User: Here are a target, the chaperone modulatory protein CbpM from Acidocella, and a 77-residue minibinder. How do they fit together?

Target: MMDFESLHISGLDEAELGGWIEAAWVRARGAQGAWQFEAVDVARIRLIQTLRHDLEIGEAAMPVVLSLLDQLYELRRNAAKLNAALASLPPEAREAILDKLNK

Starting binder: SSAGDRELLAAIARQFKLYEKALLIQFADVIAEIEDDSDDDDDSDEEAEAVAAAYREVLGQFRRARRTAEDAVERFA

Modelled complex:
Amino acid sequence: MMDFESLHISGLDEAELGGWIEAAWVRARGAQGAWQFEAVDVARIRLIQTLRHDLEIGEAAMPVVLSLLDQLYELRRNAAKLNAALASLPPEAREAILDKLNK
Amino acid sequence: SSAGDRELLAAIARQFKLYEKALLIQFADVIAEIEDDSDDDDDSDEEAEAVAAAYREVLGQFRRARRTAEDAVERFA
């Protein structure tokens, strides 16, 4: 777990980070002035910082951008799971499925 | 409002389109493999239908997400 002071993210304002947490753009444990973050949450904060400050993505666009990026990652992972599951079937099981479709 | 917003949303939409296309090709390959071996195909088969339904569901999710991204490009144009 890391606190705000440990993040050392250039240009990050604790008040702005509080706004991101309130908007549910990133999760945190604890309360204002004593937030605690897991490694995955720190990575999310760095993503939001990159979007807001390096790419200058507007505040109004941020909810849809973050939602779409989350969906993109999740859907890519789901598609990979489907492809792996099909590819891992033994030839006999795959052929049995095809035989059932022929009956 | 900024050109950055539109450019990022358009890039995201392109990613959804690319993955949708790739998944569609894989789904078509699965269906074609099933149909090539069928003389009396029976779509009620629970296991084969479950595989097709899973592909259909994920493909539908990609299509809806792509449309959302494309609509967002227009919204922030």

Model: Two binder helices, joined by an acidic loop, lie against a largely helical, leucine-rich target surface. Binder Leu8, Leu9, Ile12, Phe16 and Phe62 supply nonpolar contacts, while Asp5, Tyr19, Gln26 and Tyr55 form hydrogen bonds. All structures and outcomes here are computed, with nothing measured experimentally.

User: Binder Gln26 hydrogen-bonds to target Asn83. What does Gln26→Phe do?

Model: Predicted binding is sharply reduced, and the model cannot place the binder reliably. The ring may be too bulky here. The starting design remains the template, the best so far, on which each variant is built.

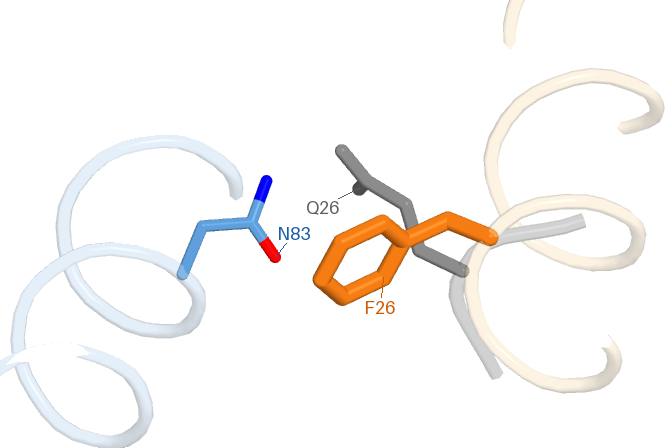
Gln26→Phe overlaid on the earlier pose near Asn83, with the old side chain gray, the new one orange and target residues blue. Dashes in these pictures mark polar contacts in a single prediction; a bond that most other predictions lack is treated as absent in the text.

User: And Leu9→Gln/Gln26→Tyr/Asp37→Asn/Glu47→Asp? Besides Gln26's bond, Leu9 contacts target Val65, Glu47 grazes target Ile97, and Asp37 has no stable partner.

Model: This variant is far inferior by the score, with no dependable placement. A second ring at 26 and a polar group at 9 are both plausible causes.

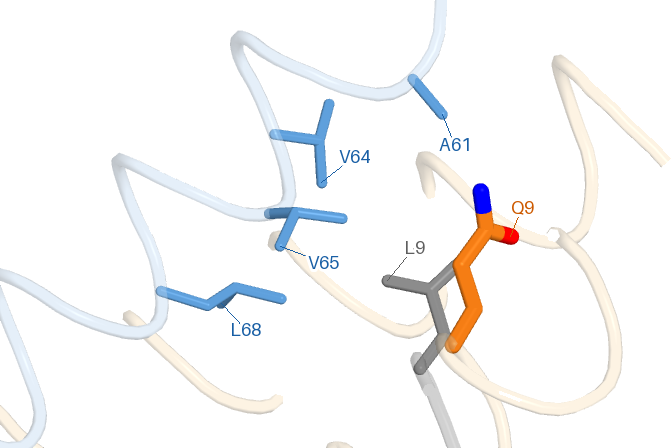
Leu9→Gln with target Ala61, Val64, Val65 and Leu68.

User: Asp5 touches target Ile57 and Ala61 and hydrogen-bonds to Gly58's backbone. What about Asp5→Val?

Model: It is predicted to diminish binding greatly. Valine keeps both packing contacts but loses the bond, and the binder shifts. That bond probably anchors this end of the helix.

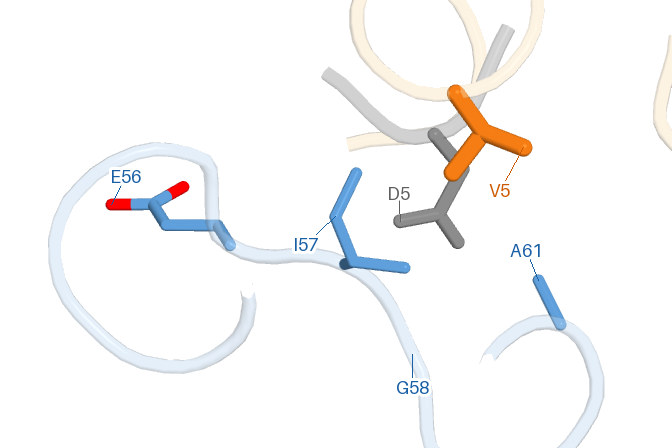
Asp5→Val with target Glu56, Ile57, Gly58 and Ala61.

User: Next is Leu9→Phe/Gln15→Lys/Tyr55→Phe/Phe62→Val. The original residues meet target Val65, Leu72, Asn83 and Leu75, respectively.

Model: By the model, it is much less likely to bind. Phe9 reaches more of the target, but Lys15 disengages and Phe55 lacks the hydrogen bond. The binder moves, and its Leu8, Ile12 and Phe16 each lose a contact, perhaps outweighing Phe9's gains.

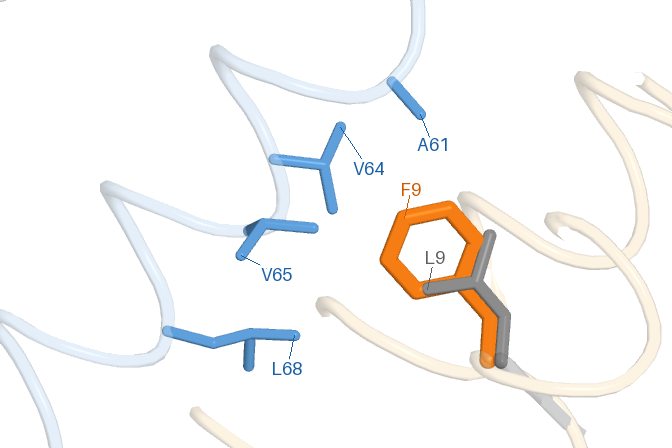
Leu9→Phe, with the old binder overlaid on the new pose, near target Ala61, Val64, Val65 and Leu68.

User: Leu23 only brushes target Ala79. How does Leu23→Phe fare?

Model: Predicted binding is improved, making this the template. Phe23 rests against target Ala79 and Asn83. The pose adjusts, bringing binder Phe27 and Val30 onto target Leu86, and Ile31 onto Leu98. The ring likely fills space that leucine leaves open beside the small alanine.

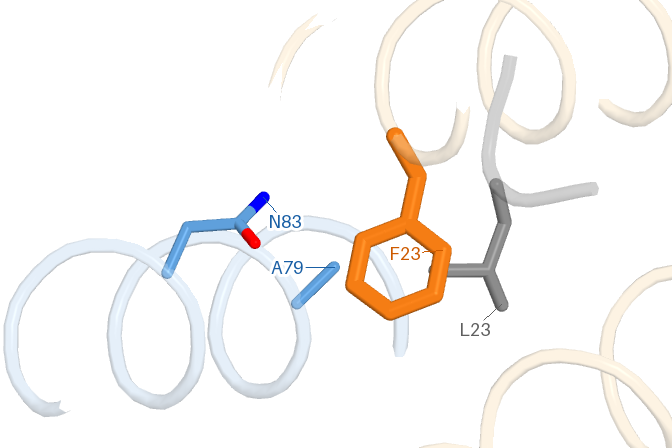
Leu23→Phe with target Ala79 and Asn83.

User: What of Phe23→Thr/Asp36→His/Asp40→Gly/Phe62→Tyr? Besides Phe23's contacts, Phe62 touches target Leu75 and Ala79, Asp36 grazes target Glu95, and Asp40 is free.

Model: Predicted binding is heavily reduced. Tyr62 gains hydrogen bonds to the target backbone at Leu75 and Arg76, but Thr23 hardly reaches Ala79. Losing that ring may matter most, though it is not isolated here.

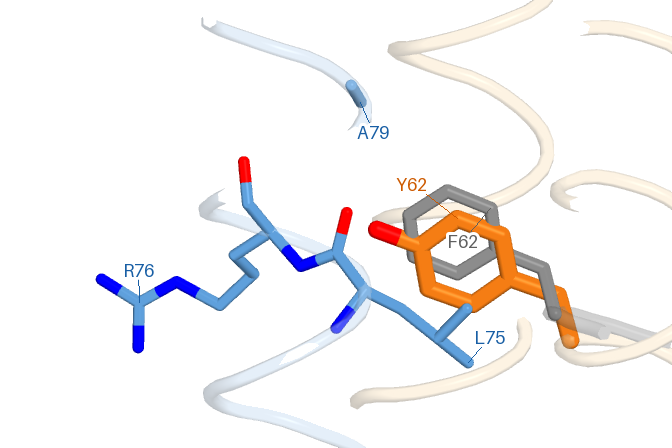
Phe62→Tyr with target Leu75, Arg76 and Ala79.

User: Consider Gln15→Leu/Glu35→His/Gln61→Trp/Ala69→Val. Gln15 contacts target Leu72, Gln61 contacts Leu75, Ala69 skims Leu68, and Glu35 has no lasting contact.

Model: The variant is far less likely to bind, by the model, and its position is uncertain. Larger side chains at 61 and 69 might crowd the interface.

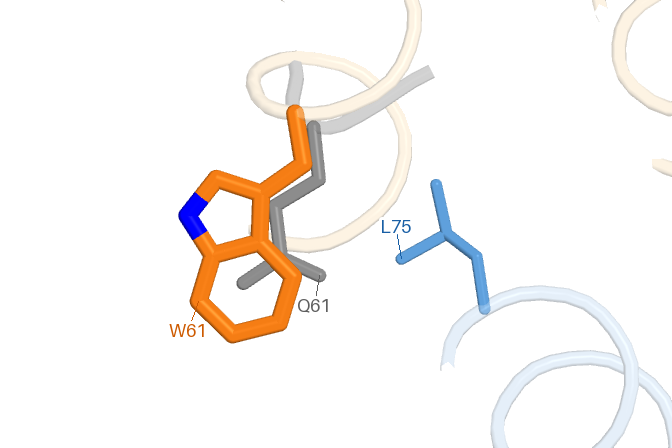
Gln61→Trp overlaid on the earlier pose near target Leu75.

User: And Asp5→Leu/Phe16→Trp/Asp43→Val/Val51→Tyr? Asp5 bonds to target Gly58; Phe16 sits among target Leu68, Gln71, Leu72 and Leu75; Val51 touches Ile97; Asp43 is unengaged.

Model: By the score it is greatly inferior, with no trustworthy pose. Removing the Asp5 anchor could suffice, and the larger residues may also fit poorly.

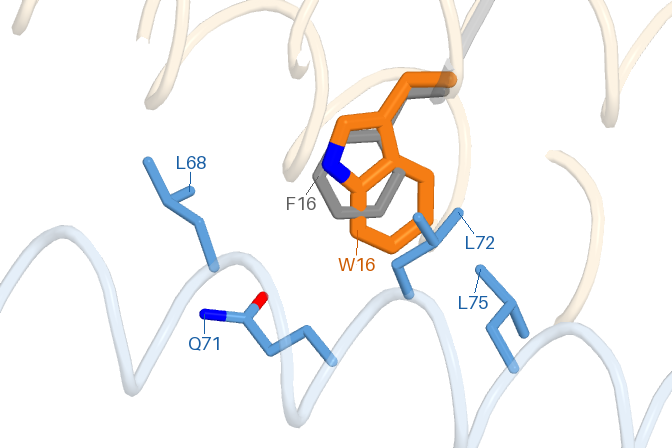
Phe16→Trp with target Leu68, Gln71, Leu72 and Leu75.

User: What happens with Gln15→Glu alone, where glutamine lies against target Leu72?

Model: The mutation is predicted to diminish binding. Glu15 scarcely touches Leu72, and binder Ala54 leaves target Leu82. The shapes are similar, so charge beside a leucine is the likely problem.

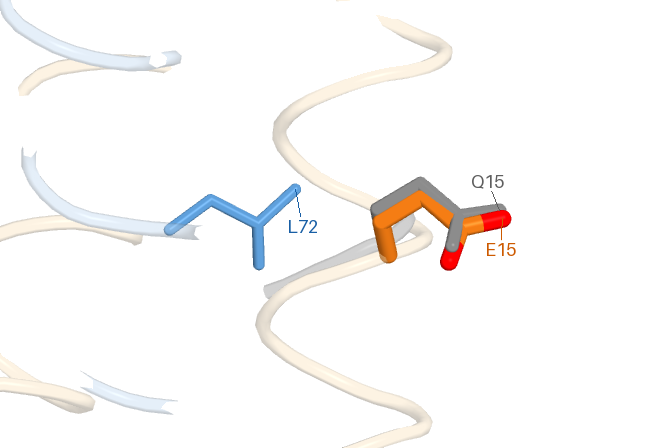
Gln15→Glu with target Leu72.

User: Tyr55 now touches target Leu82, Leu86 and Leu101 and bonds to Asn83. What does Tyr55→Lys do?

Model: Predicted binding is reduced. Lysine makes no lasting contact, presumably because a flexible, charged chain replaces a ring poorly among leucines.

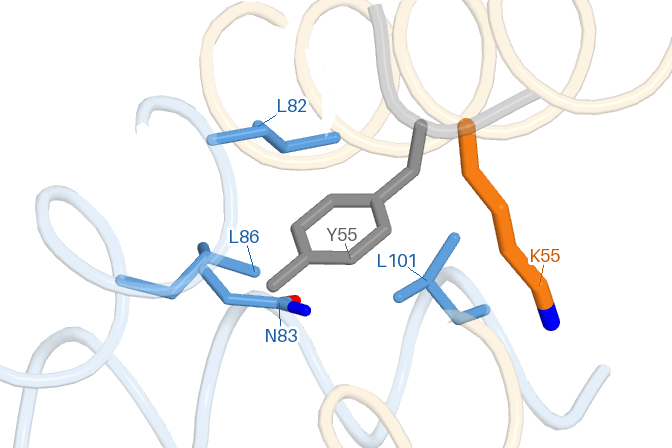
Tyr55→Lys with target Leu82, Asn83, Leu86 and Leu101.

User: How about Ile12→Leu/Ile34→Val/Tyr55→Lys/Ala65→Ser? Tyr55 sits as before, Ile12 meets target Leu68 and Leu69, Ile34 meets Arg94 and Glu95, and Ala65 grazes Leu68 and Gln71.

Model: This combination is superior by the score and becomes the template. Leu12 and Val34 keep the same partners, Ser65 hydrogen-bonds to target Gln71, and Lys55 just brushes Leu82. Binder Phe27 and Ile31 gain target Leu82 and Leu86, perhaps covering for the tyrosine, while Tyr19 and Gln26 lose their hydrogen bonds. Since Lys55 alone is unfavorable, the other mutations probably compensate, but none can be singled out.

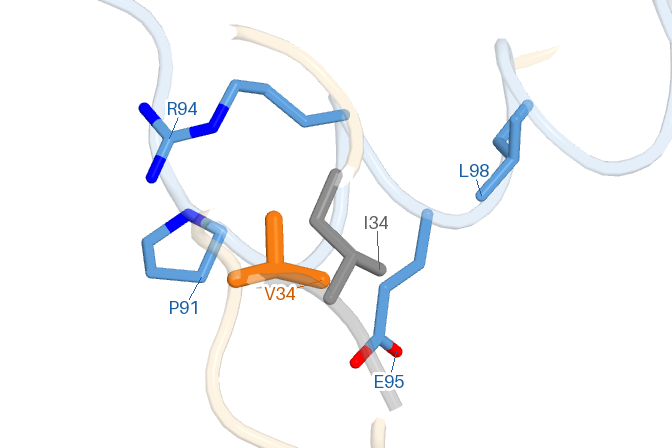
Ile34→Val with target Pro91, Arg94, Glu95 and Leu98.

User: Asp37, in the loop, makes slight contact with target Glu95. What about Asp37→Ala?

Model: Predicted binding is essentially unchanged, so the template keeps Asp37. Alanine only skims target Glu92 and Glu95, suggesting a peripheral position.

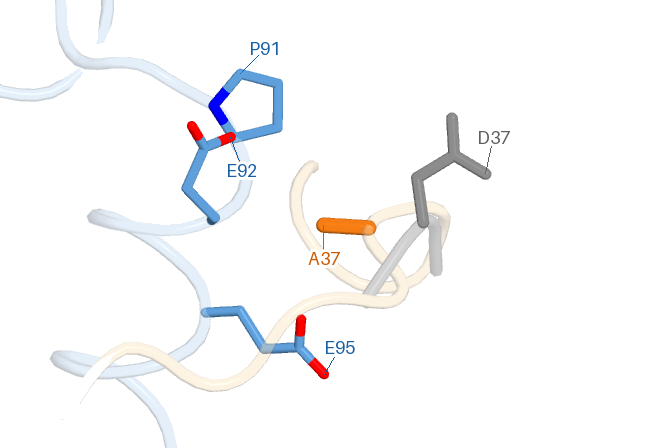
Asp37→Ala with target Pro91, Glu92 and Glu95.

User: Take Ser1→Ile/Phe16→Ala/Val34→Pro/Ser65→Gly. Ser1 shares a backbone hydrogen bond with target Glu56; the others sit as described.

Model: The model finds it much less likely to bind and settles on no clear arrangement. Alanine probably leaves a hole among the target's leucines, and glycine cannot make serine's side-chain bond, though their effects are entangled.

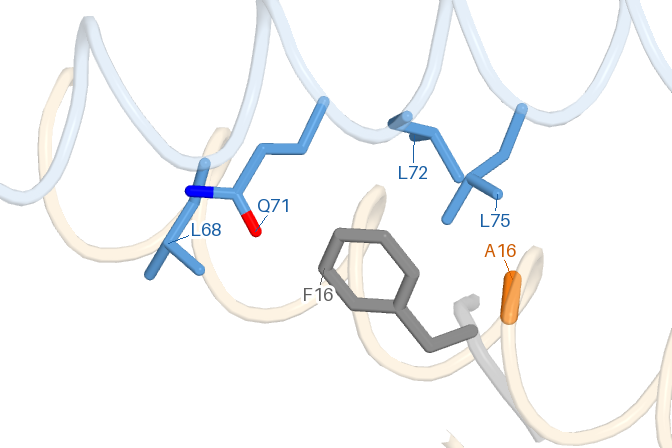
Phe16→Ala overlaid on the earlier pose near target Leu68, Gln71, Leu72 and Leu75.

User: And Leu8→Ile/Ala48→Leu/Val51→Ala/Phe62→Ile? Leu8 touches target Ile57 and Val65, Ala48 touches Ile97 and Lys100, Val51 touches Leu86 and Ile97, and Phe62 touches Leu75.

Model: Together they are predicted to diminish binding. Both isoleucines retain their partners, but Leu48 and Ala51 disengage, and binder Phe23 loses target Ala79 and Asn83. Side-chain size near target Ile97 may matter.

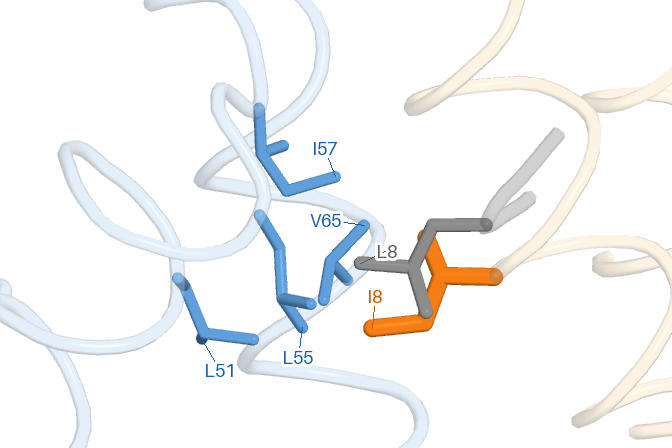
Leu8→Ile with target Leu51, Leu55, Ile57 and Val65.

User: Val30 rests on target Leu86 and Ala87. What does Val30→Asn do?

Model: It is about level by the score, and Val30 stays. Asparagine keeps Ala87 and hydrogen-bonds to target Asn83's side chain and backbone, apparently offsetting the lost Leu86 contact.

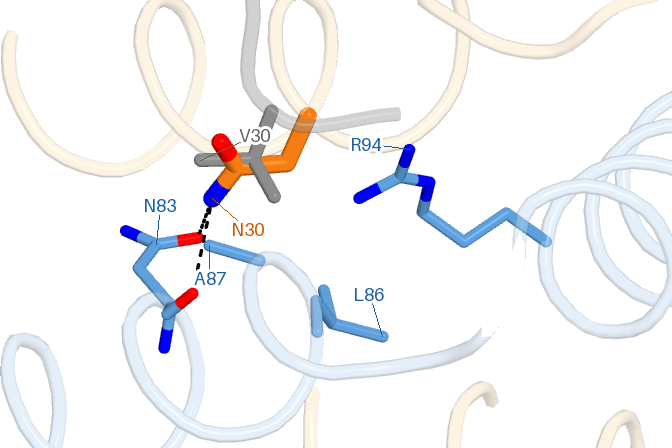
Val30→Asn with target Asn83, Leu86, Ala87 and Arg94.

User: Phe23 now contacts target Ala79, Leu82 and Asn83. What about Phe23→Leu?

Model: Predicted binding is strongly reduced. Leucine only grazes Asn83, and binder Val30 and Ile31 both leave target Leu86. The ring seems to seat this whole stretch of helix.

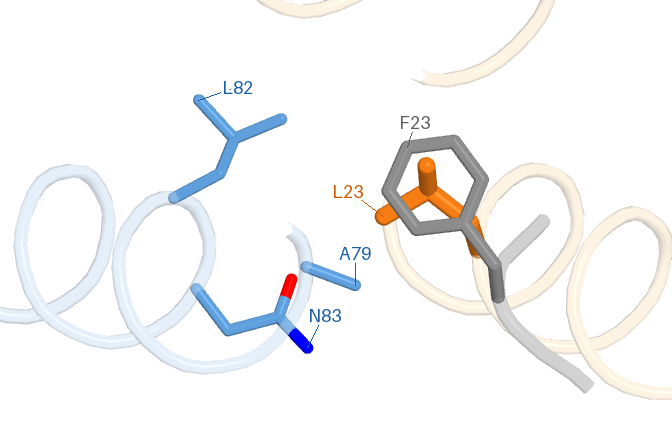
Phe23→Leu with target Ala79, Leu82 and Asn83.

User: Which design comes out best?

Model: The template carrying Ile12→Leu/Leu23→Phe/Ile34→Val/Tyr55→Lys/Ala65→Ser is far superior to the start by the score, with a confidently modelled interface.

Final binder: SSAGDRELLAALARQFKLYEKAFLIQFADVIAEVEDDSDDDDDSDEEAEAVAAAKREVLGQFRRSRRTAEDAVERFA

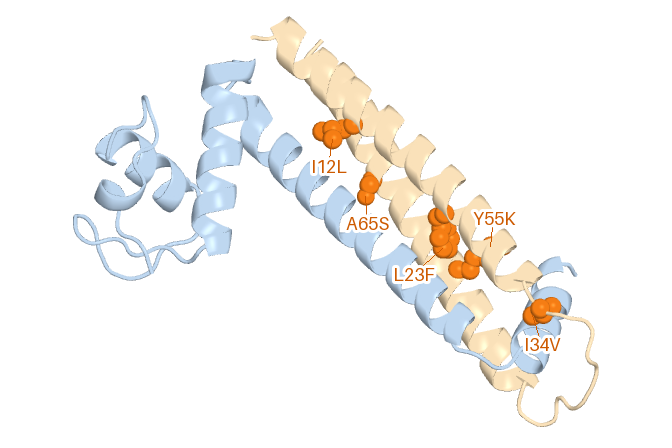
The final complex, target pale blue and binder pale orange, with side chains differing from the start as orange spheres.

User: What does this target want from a binder?

Model: The predictions favor nonpolar side chains along its leucine-rich surface. The clearest preferences are binder Phe23 against target Ala79, Leu82 and Asn83, and Asp5 bonding to target Gly58's backbone. Binder Leu8, Leu9, Leu12 and Phe16 cover the target from Ile57 to Leu75, while Phe27, Ile31 and Val51 gather around target Leu86. Ser65 offers a polar partner for target Gln71, though its individual contribution is unknown. Positions 30 and 37 tolerate asparagine and alanine, respectively.

The predictions argue against smaller residues at binder position 23, rings at 26, nonpolar residues at 5, charge at 15, and replacing Tyr55 with lysine without accompanying changes.